Substitutions in a minibinder against bacterial class 1 fructose-1,6-bisphosphatase

The target is bacterial fructose-1,6-bisphosphatase class 1.

Target sequence: MFDPLDGSSNIDVNACIGTIFSIHHKISKDHEDGSLEDCLQKGSDQIAAGYFIYGSSTMMVYTTGNGVHGFTLDPSLGEFLLSHENIRTPARGKIYSINEGNMHFWDAGTRRYIEHLKEDRKDRGHPYSLRYIGSLVADFHRNLLKGGIFLYPGPKGKLRLLYEASPLAMIVEQAGGAASTGEQRILDIQPTSLHERVPLIIGSREDVEQYNQFYKEAQKSAAD

Starting binder: GRRRRRIIFRLDGGSTFSIDVEEFLLVIVNEDDDDDDDGEVSIFFFDDDDEDEVVVDLPRRRR

Predicted complex (target, then binder):
Amino acid sequence: MFDPLDGSSNIDVNACIGTIFSIHHKISKDHEDGSLEDCLQKGSDQIAAGYFIYGSSTMMVYTTGNGVHGFTLDPSLGEFLLSHENIRTPARGKIYSINEGNMHFWDAGTRRYIEHLKEDRKDRGHPYSLRYIGSLVADFHRNLLKGGIFLYPGPKGKLRLLYEASPLAMIVEQAGGAASTGEQRILDIQPTSLHERVPLIIGSREDVEQYNQFYKEAQKSAAD
Amino acid sequence: GRRRRRIIFRLDGGSTFSIDVEEFLLVIVNEDDDDDDDGEVSIFFFDDDDEDEVVVDLPRRRR
């Protein structure tokens, strides 16, 4: 068991941007030590998930499966106060978040989807605005509240299924959004290793569903 | 039933946030502002020998 604060809290130049957590049942038998089996559970089996974000103020956002609630630390009181009750992500946003420096590695579905978001279709809320901090917690938090879509597309993805994608997927789904690889719902993925990486497409439900359509159409064309 | 446990997240400065759960596995990752570095992941198992409370210290913020 590692305390996440021991090593990183002593580095005075780089502060953490946020902490993501998830809580699972222990499924190994009584009186047995925890095992890999306890870790490799589907995201749909999480008891709770949440994050702390350490911006100009510290906010904590979490779900236990009964909606998503945000608490903001009041430094004068030293207490977390409910500041965002029952967070719902807009069904469709106007923000997309992706590292466009990787565009030459994108599959055709991703390229077509991003081009679609940039079309001059003001009657449909296009073009979308690019907002990309490069911090998963920060980009997710903004899009959760304002709507929009964060993408780290395949083929391999960089983000970790167990401790990045699955916790955020539980949060966004409880807020009315969605999370997928383009092909599969994140919460349905059976993990096969602790540090497994996956693509992550996450945010407003309609935005993610539309991306999935572009992805699937491109996959069909490539297989032909 | 199952005995309920408390996870206490503790920030620098002493502020806390608590969640009550049954027997659990807790998975945590801290995200640094260095985009080439994944945060350090920690995994906590609760078993019958543990206290009713688990304290998790969160990273210090820059002031």
């Amino acid at each position: 068991m590692f305390d996440p604060l021991d090593g990183s809290s002593n580095i005075d130049v780089n502060a953490c941007i946020g902490t993501i957590f998830s809580i699972h049942h222990k499924i190994s038998k009584d009186h047995e030590d925890g095992s890999l089996e306890d870790c490799l559970q589907k995201g749909s089996d999480q008891i709770a998930a949440g994050y702390f974000i350490y911006g100009s103020s510290t906010m904590m956002v979490y779900t236990t499966g009964n909606g998503v609630h945000g608490f903001t630390l009041d430094p004068s009181l030293g207490e977390f106060l409910l500041s965002h009750e029952n967070i719902r992500t807009p069904a469709r946003g106007k923000i997309y978040s992706i590292n466009e420096g990787n565009m030459h590695f994108w599959d055709a579905g991703t390229r077509r989807y991003i081009e679609h978001l940039k079309e001059d279709r003001k009657d449909r809320g296009h073009p979308y605005s690019l907002r990309y901090i490069g911090s998963l917690v920060a980009d997710f938090h903004r899009n959760l509240l304002k709507g929009g879509i964060f993408l780290y597309p395949g083929p391999k993805g960089k983000l970790r299924l167990l401790y990045e994608a699955s916790p955020l997927a539980m949060i966004v789904e409880q807020a009315g959004g969605a999370a997928s690889t383009g092909e599969q719902r994140i919460l349905d993925i059976q993990p096969t290793s602790l540090h497994e990486r996956v693509p992550l497409i996450i945010g407003s439900r309609e935005d993610v569903e539309q991306y999935n359509q572009f992805y699937k159409e491109a996959q069909k064309s490539a297989a032909d | 039933g199952r005995r309920r446990r408390r996870i206490i997240f503790r920030l620098d400065g002493g502020s806390t946030f608590s969640i009550d759960v049954e027997e659990f596995l807790l998975v945590i990752v801290n995200e640094d502002d260095d985009d080439d570095d994944d945060g350090e992941v920690s995994i906590f198992f609760f078993d019958d020998d543990d206290e009713d409370e688990v304290v998790v210290d969160l990273p210090r913020r820059r002031r």

All structures and binding changes here come from computational assessment of predicted interfaces, with nothing measured.

The first variant changes binder Val27 to Asn, Glu40 to Met, Pro59 to Trp and Arg61 to Asp. Val27 pairs backbones with target Ser22 and touches Tyr163, Glu40 has no lasting contact, Pro59 meets target Cys16 and Tyr54, and Arg61 meets target Tyr54 and Thr58. With these in place, the binder is predicted to bind far more loosely. No reliable complex emerges, so the cause is unclear, and the start remains the incumbent.

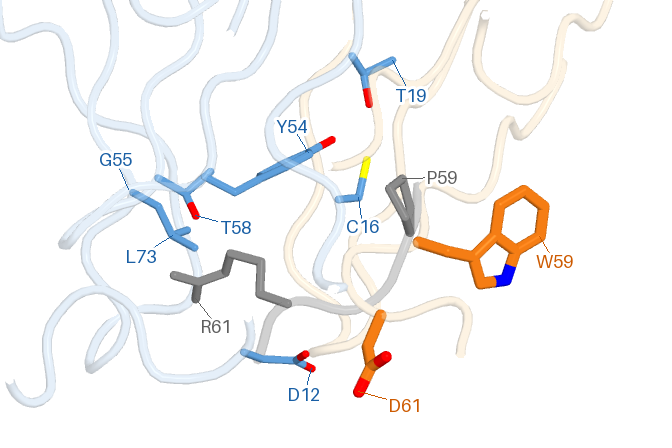
Binder Pro59 to Trp and Arg61 to Asp near target Cys16, Tyr54 and Thr58, with old side chains gray, new ones orange and target residues blue. Each close-up shows one of several predicted models, with close polar atoms joined by dashes; the text goes by what most predictions agree on, which may be fewer bonds.

Next come Ile7 to Leu, Phe9 to Lys, Phe45 to Tyr and Arg62 to Gly. Ile7 touches target Ile23, Phe9 rests on target Phe21 and Phe52, Phe45 meets target Gly34, Asp38 and Cys39, and Arg62 grazes target Asp12. In silico, affinity falls far below the incumbent's. The binder cannot be placed with certainty, though a lysine charge between aromatic rings is a plausible culprit.

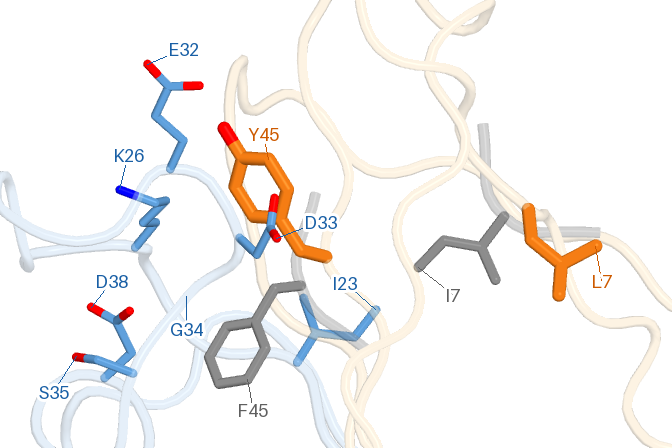
Binder Phe45 to Tyr and Ile7 to Leu near target Ile23, Gly34 and Asp38.

Thr16 to Ile and Asp33 to Thr replace residues that graze target Phe80 and touch target Ile17, respectively. As modeled, the pair appears to impair binding. Ile16 settles against target Phe80, but the binder shifts, and its Ser15 and Glu31 lose hydrogen bonds to target Gly78 and Ser135, which may outweigh the gain.

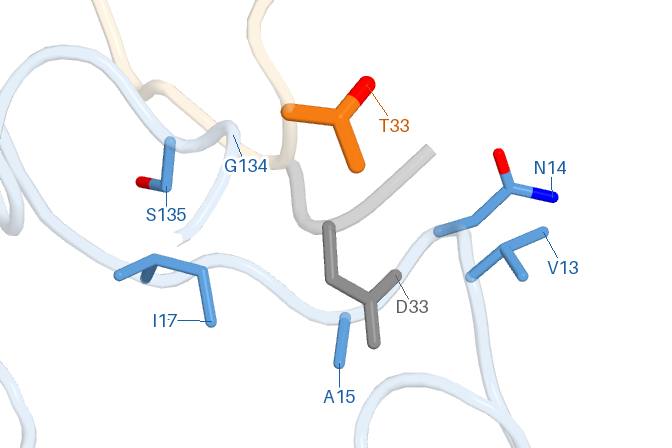
Binder Asp33 to Thr near target Ile17, Gly134 and Ser135.

Now take Leu25 to Val with Glu31 to Leu. Leu25 contacts target His24, Asp38 and Cys39, while Glu31 hydrogen-bonds to target Ile17, Gly18 and Ser135 through Val137. The computed result is essentially no change in affinity, so the incumbent stays. Val25 keeps a backbone bond to target His24, and Leu31 lies against target Ile20 and Leu136, perhaps trading polar bonds evenly for hydrophobic contact.

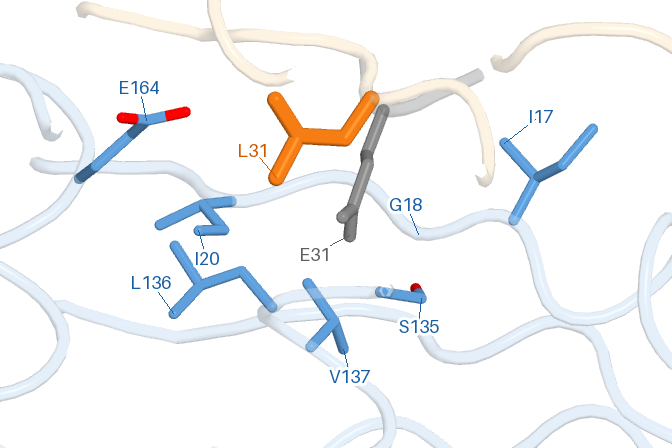
Binder Glu31 to Leu near target Ile20, Ser135 and Leu136.

Another variant pairs Leu25 to Val with Phe45 to Tyr, where both old residues touch target Asp38 and Cys39. So changed, the binder is expected to bind about as before. Val25 meets target Lys26 and Asp38, and Tyr45 meets target Met1, Asp33 and Gly34, suggesting that contacts simply redistribute.

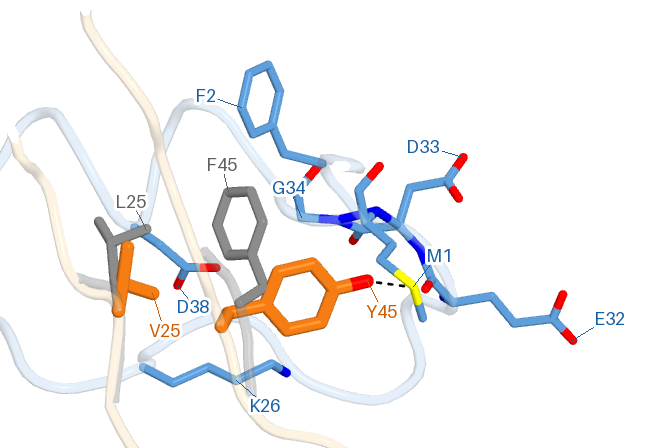
Binder Leu25 to Val and Phe45 to Tyr near target Met1, Lys26 and Asp38.

Phe17 to Arg comes with Asp32 to Asn. Phe17 nests among target Phe52, Met60, Tyr62, Phe71 and Phe80, while Asp32 skims target Ala15 through Ile17. Computed affinity declines relative to the incumbent. Asn32 stays peripheral, and Arg17 hydrogen-bonds to target Tyr62 but loses Phe52. That bond probably cannot repay burying a charge in a greasy pocket.

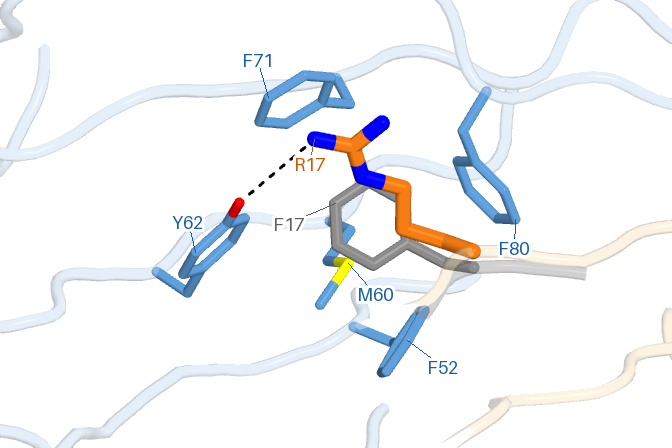
Binder Phe17 to Arg among target Phe52, Met60, Tyr62, Phe71 and Phe80.

Ile19 to Leu and Leu26 to Lys both alter residues resting on target Phe21, with Ile19 also reaching target Tyr62. In the model, they appear to impair binding severely. There is no dependable structure to inspect, but added charge or altered branching could disrupt this hydrophobic patch.

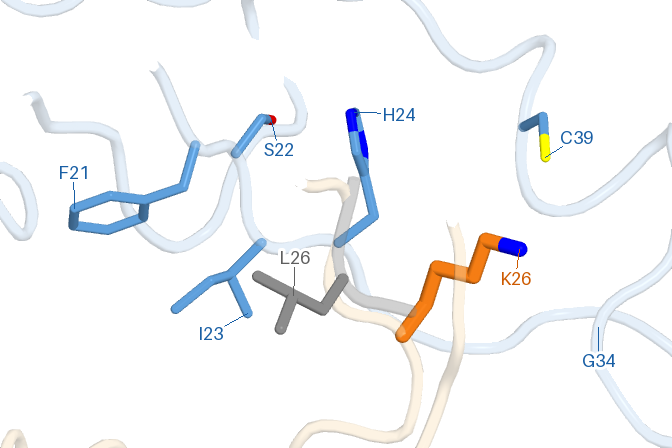
Binder Leu26 to Lys near target Phe21 and Ile23.

Next are Phe24 to Asp, in a loop touching target Ile23, and Asp57 to Glu, which has no steady partner. The prediction is about equal affinity, and neither is kept. The binder shifts, and Asp24 makes a backbone bond to target Lys26 near the like-charged Asp30, effects that may offset each other. Glu57 stays unengaged.

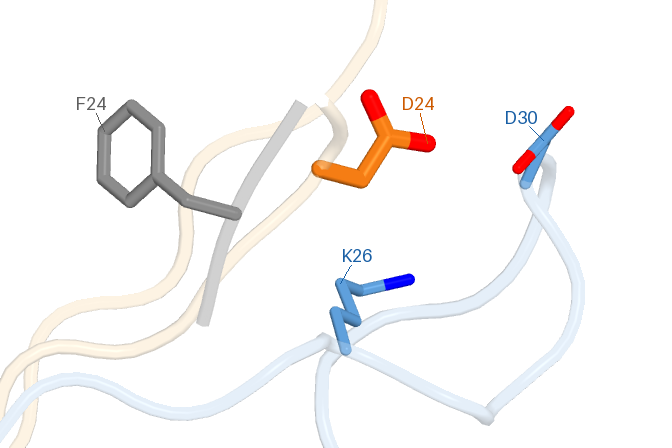
Binder Phe24 to Asp near target Lys26 and Asp30, with the old binder overlaid on the new pose.

Phe24 to Asn and Asn30 to Val replace that same ring on target Ile23 and a strand residue hydrogen-bonded to target Thr19. With both made, the binder is predicted to bind more tightly and becomes the incumbent. Asn24 bonds to target Lys26 and Asp30, while Val30 pairs backbones with target Ile20 and touches Tyr163. The binder's third strand slips by a residue, so Leu26 now pairs with target His24. A neutral amide beside an acid and a strand-favoring valine could both help.

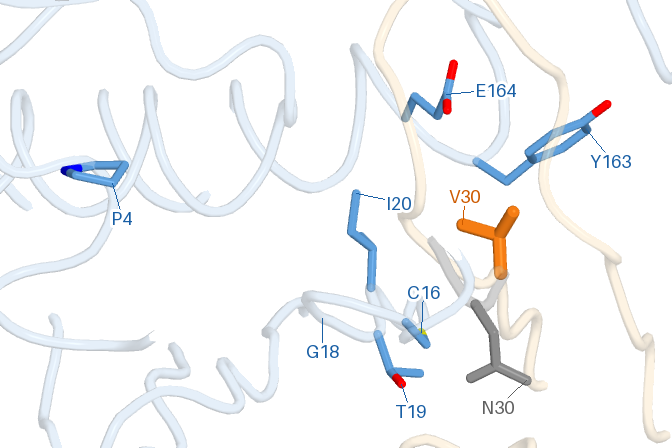
Binder Asn30 to Val near target Thr19, Ile20 and Tyr163.

On this background come Leu26 to Val and Gly39 to Pro. Leu26 touches target His24 and Cys39, and loop residue Gly39 has no regular contact. In silico, affinity is on par with the incumbent, which stays. Val26 meets target Lys26 and Asp38, and Pro39 reaches target Tyr163. The preserved backbone bond to target His24 may matter more than these details.

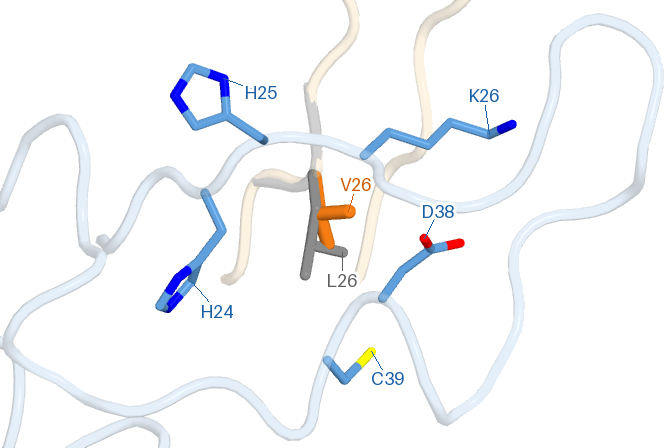
Binder Leu26 to Val near target His24, Lys26 and Asp38.

The following variant combines Phe9 to Leu, Asp36 to Ile, Val41 to Leu and Arg61 to Phe. Phe9 touches target Phe21 and Phe52, Asp36 bonds to target Tyr152, Val41 meets target Tyr163, and Arg61 meets target Tyr54. Modeled together, they appear to weaken binding. Leu9, Leu41 and Phe61 keep those partners, while Ile36 spreads over target Gly134 through Leu136, Phe150 and Tyr152. Binder Asp35 loses its bonds to target Tyr132 and Gly134, one possible cost.

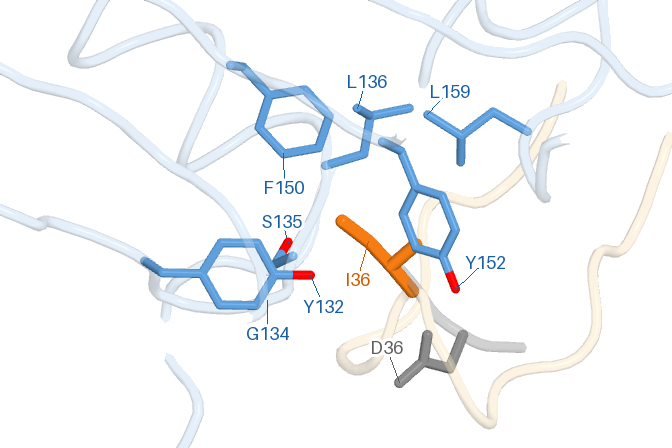
Binder Asp36 to Ile near target Gly134, Phe150 and Tyr152.

Phe17 to Tyr revisits the target's aromatic pocket, alongside Arg60 to Trp at a residue grazing target Cys16. The computed result is a large loss in affinity. Tyr17 bonds to target Tyr62 but loses Phe52, and Trp60 engages target Thr58 and Tyr54, which binder Arg61 releases. As with arginine, the pocket may dislike a polar group, though the tryptophan could share the blame.

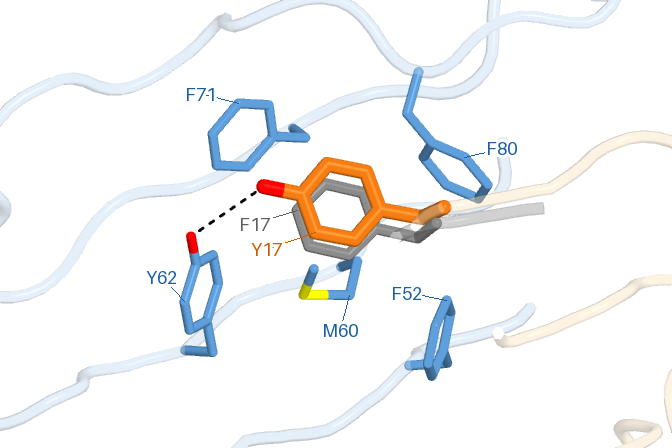
Binder Phe17 to Tyr among target Phe52, Tyr62 and Phe80.

Consider Ile28 to Gln, Asp35 to Phe, Phe45 to Ser and Arg61 to Tyr. Ile28 touches target Leu162 and Tyr163, Asp35 bonds to target Tyr132 and Gly134, Phe45 covers target Lys26, Gly34 and Asp38, and Arg61 meets target Tyr54. Carrying all four, the binder is expected to bind more loosely. Phe35 and Tyr61 find additional partners, but Gln28 swaps its packing for a hydrogen bond to target Ser22, and Ser45 touches only target Asp33. Lost nonpolar bulk is a reasonable explanation.

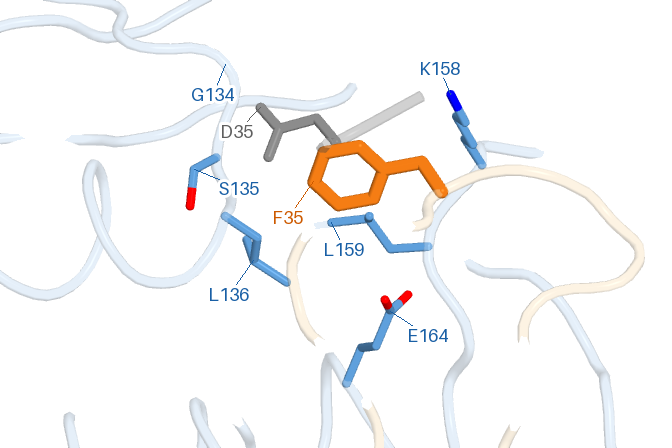
Binder Asp35 to Phe near target Gly134, Leu136 and Leu159, with the old binder overlaid on the new pose.

Then come Ile28 to Val, Glu31 to Asn, Asp32 to Leu and Phe45 to Tyr. Ile28 and Phe45 sit as just described, Glu31 touches target Cys16, and Asp32 bonds to target Ser135 through Val137 near the acidic Glu164. In silico, affinity improves greatly, making this the incumbent. The strand slips again, so Asn31 pairs with target Ile20 and touches Tyr163, Val28 rests on target Ile23, and Leu32 makes only glancing contact. Tyr45 covers target Gly34 and Asp38. The new register may explain the gain, which no single substitution can claim.

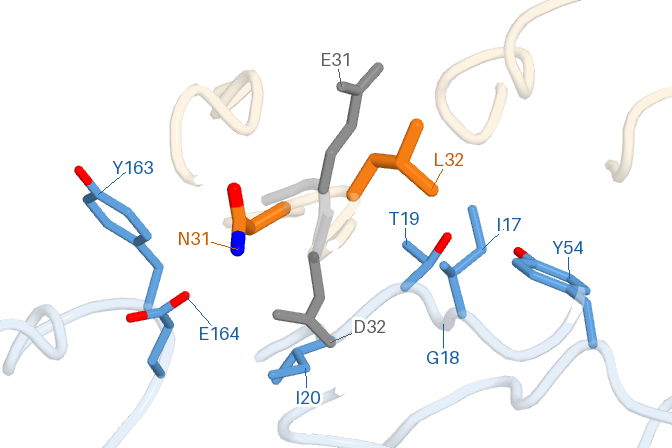
Binder Asp32 to Leu and Glu31 to Asn near target Gly18, Ile20 and Tyr163, with the old binder overlaid on the new pose.

Val27 to Ile and Asp33 to Ala follow. Val27 now pairs with target His24, and Asp33 pairs with target Gly18 while touching Ile20 and Leu136 near Glu164. As modeled, binding appears essentially unaffected, and the incumbent stays. Both backbone bonds survive. Ala33 sheds the charge repulsion but also the contact with target Leu136, possibly an even trade.

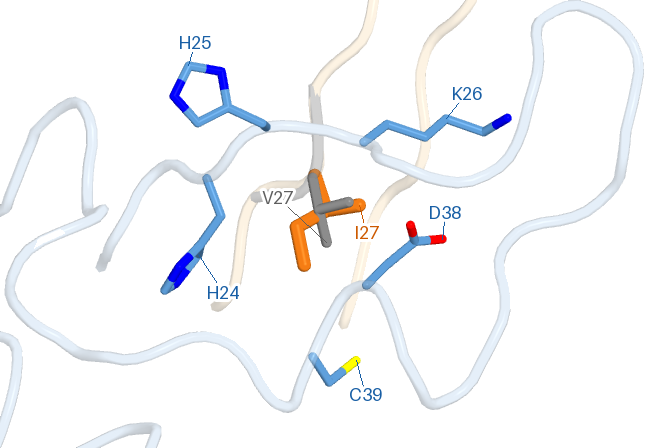
Binder Val27 to Ile near target His24, Lys26 and Asp38.

Another variant makes Leu26 to Phe, Asn31 to Glu, Asp33 to Glu and Tyr45 to Phe. Leu26 touches target Ile23, Asn31 and Asp33 pair with target Ile20 and Gly18, and Tyr45 covers target Gly34 and Asp38. The prediction is a large loss in affinity. Phe45 keeps those contacts, but Phe26 takes over pairing with target His24, and both glutamates lose their backbone bonds. The strand seems to slide back and partly peel away.

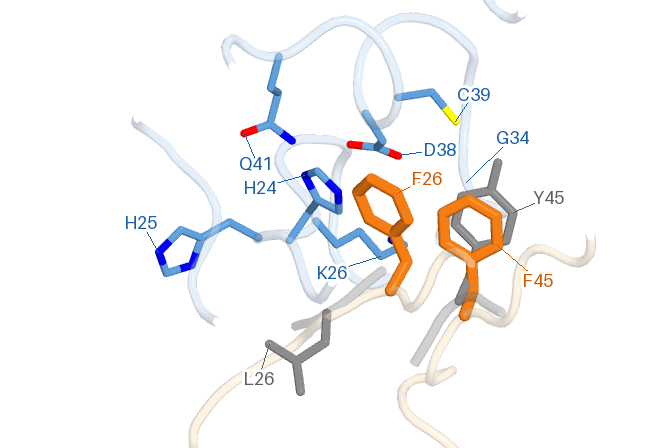
Binder Leu26 to Phe and Tyr45 to Phe near target His24, Gly34 and Asp38.

The best predicted design, far ahead of the start, carries Phe24 to Asn, Ile28 to Val, Asn30 to Val, Glu31 to Asn, Asp32 to Leu and Phe45 to Tyr.

Final binder: GRRRRRIIFRLDGGSTFSIDVEENLLVVVVNLDDDDDDGEVSIFYFDDDDEDEVVVDLPRRRR

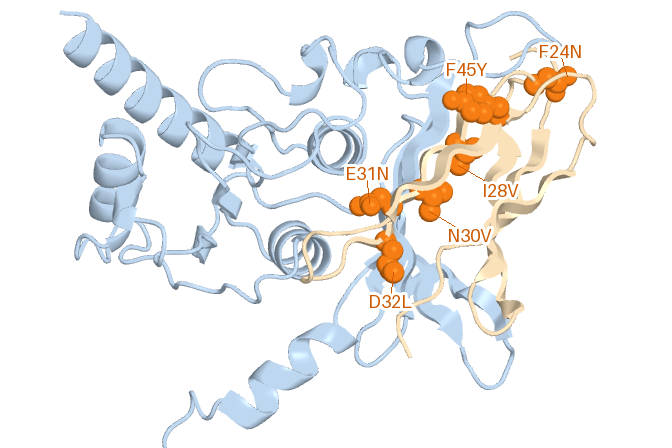
The whole final complex, with the target pale blue, the binder pale orange and side chains that differ from the start as orange spheres.

Overall, the predictions favor a binder that extends the target's sheet, with binder Val27, Val29, Asn31 and Asp33 pairing backbones with target His24, Ser22, Ile20 and Gly18. There is some side-chain latitude, since isoleucine at binder position 27 and alanine at 33 are tolerated together. They also favor hydrophobic cover for the target's sheet, with binder Phe17 in the aromatic pocket, Phe9 and Ile19 over target Phe21, and Ile7, Leu26 and Val28 on target Ile23. An aromatic ring at binder position 45 suits the surface by target Gly34 and Asp38.

The predictions argue against charge at binder positions 9 and 26, polar groups at 17, a small residue at 45, and glutamates at 31 and 33 in the final register. Each of these comes bundled with other substitutions, so treat them as inferences, and check the strand register whenever you change a side chain.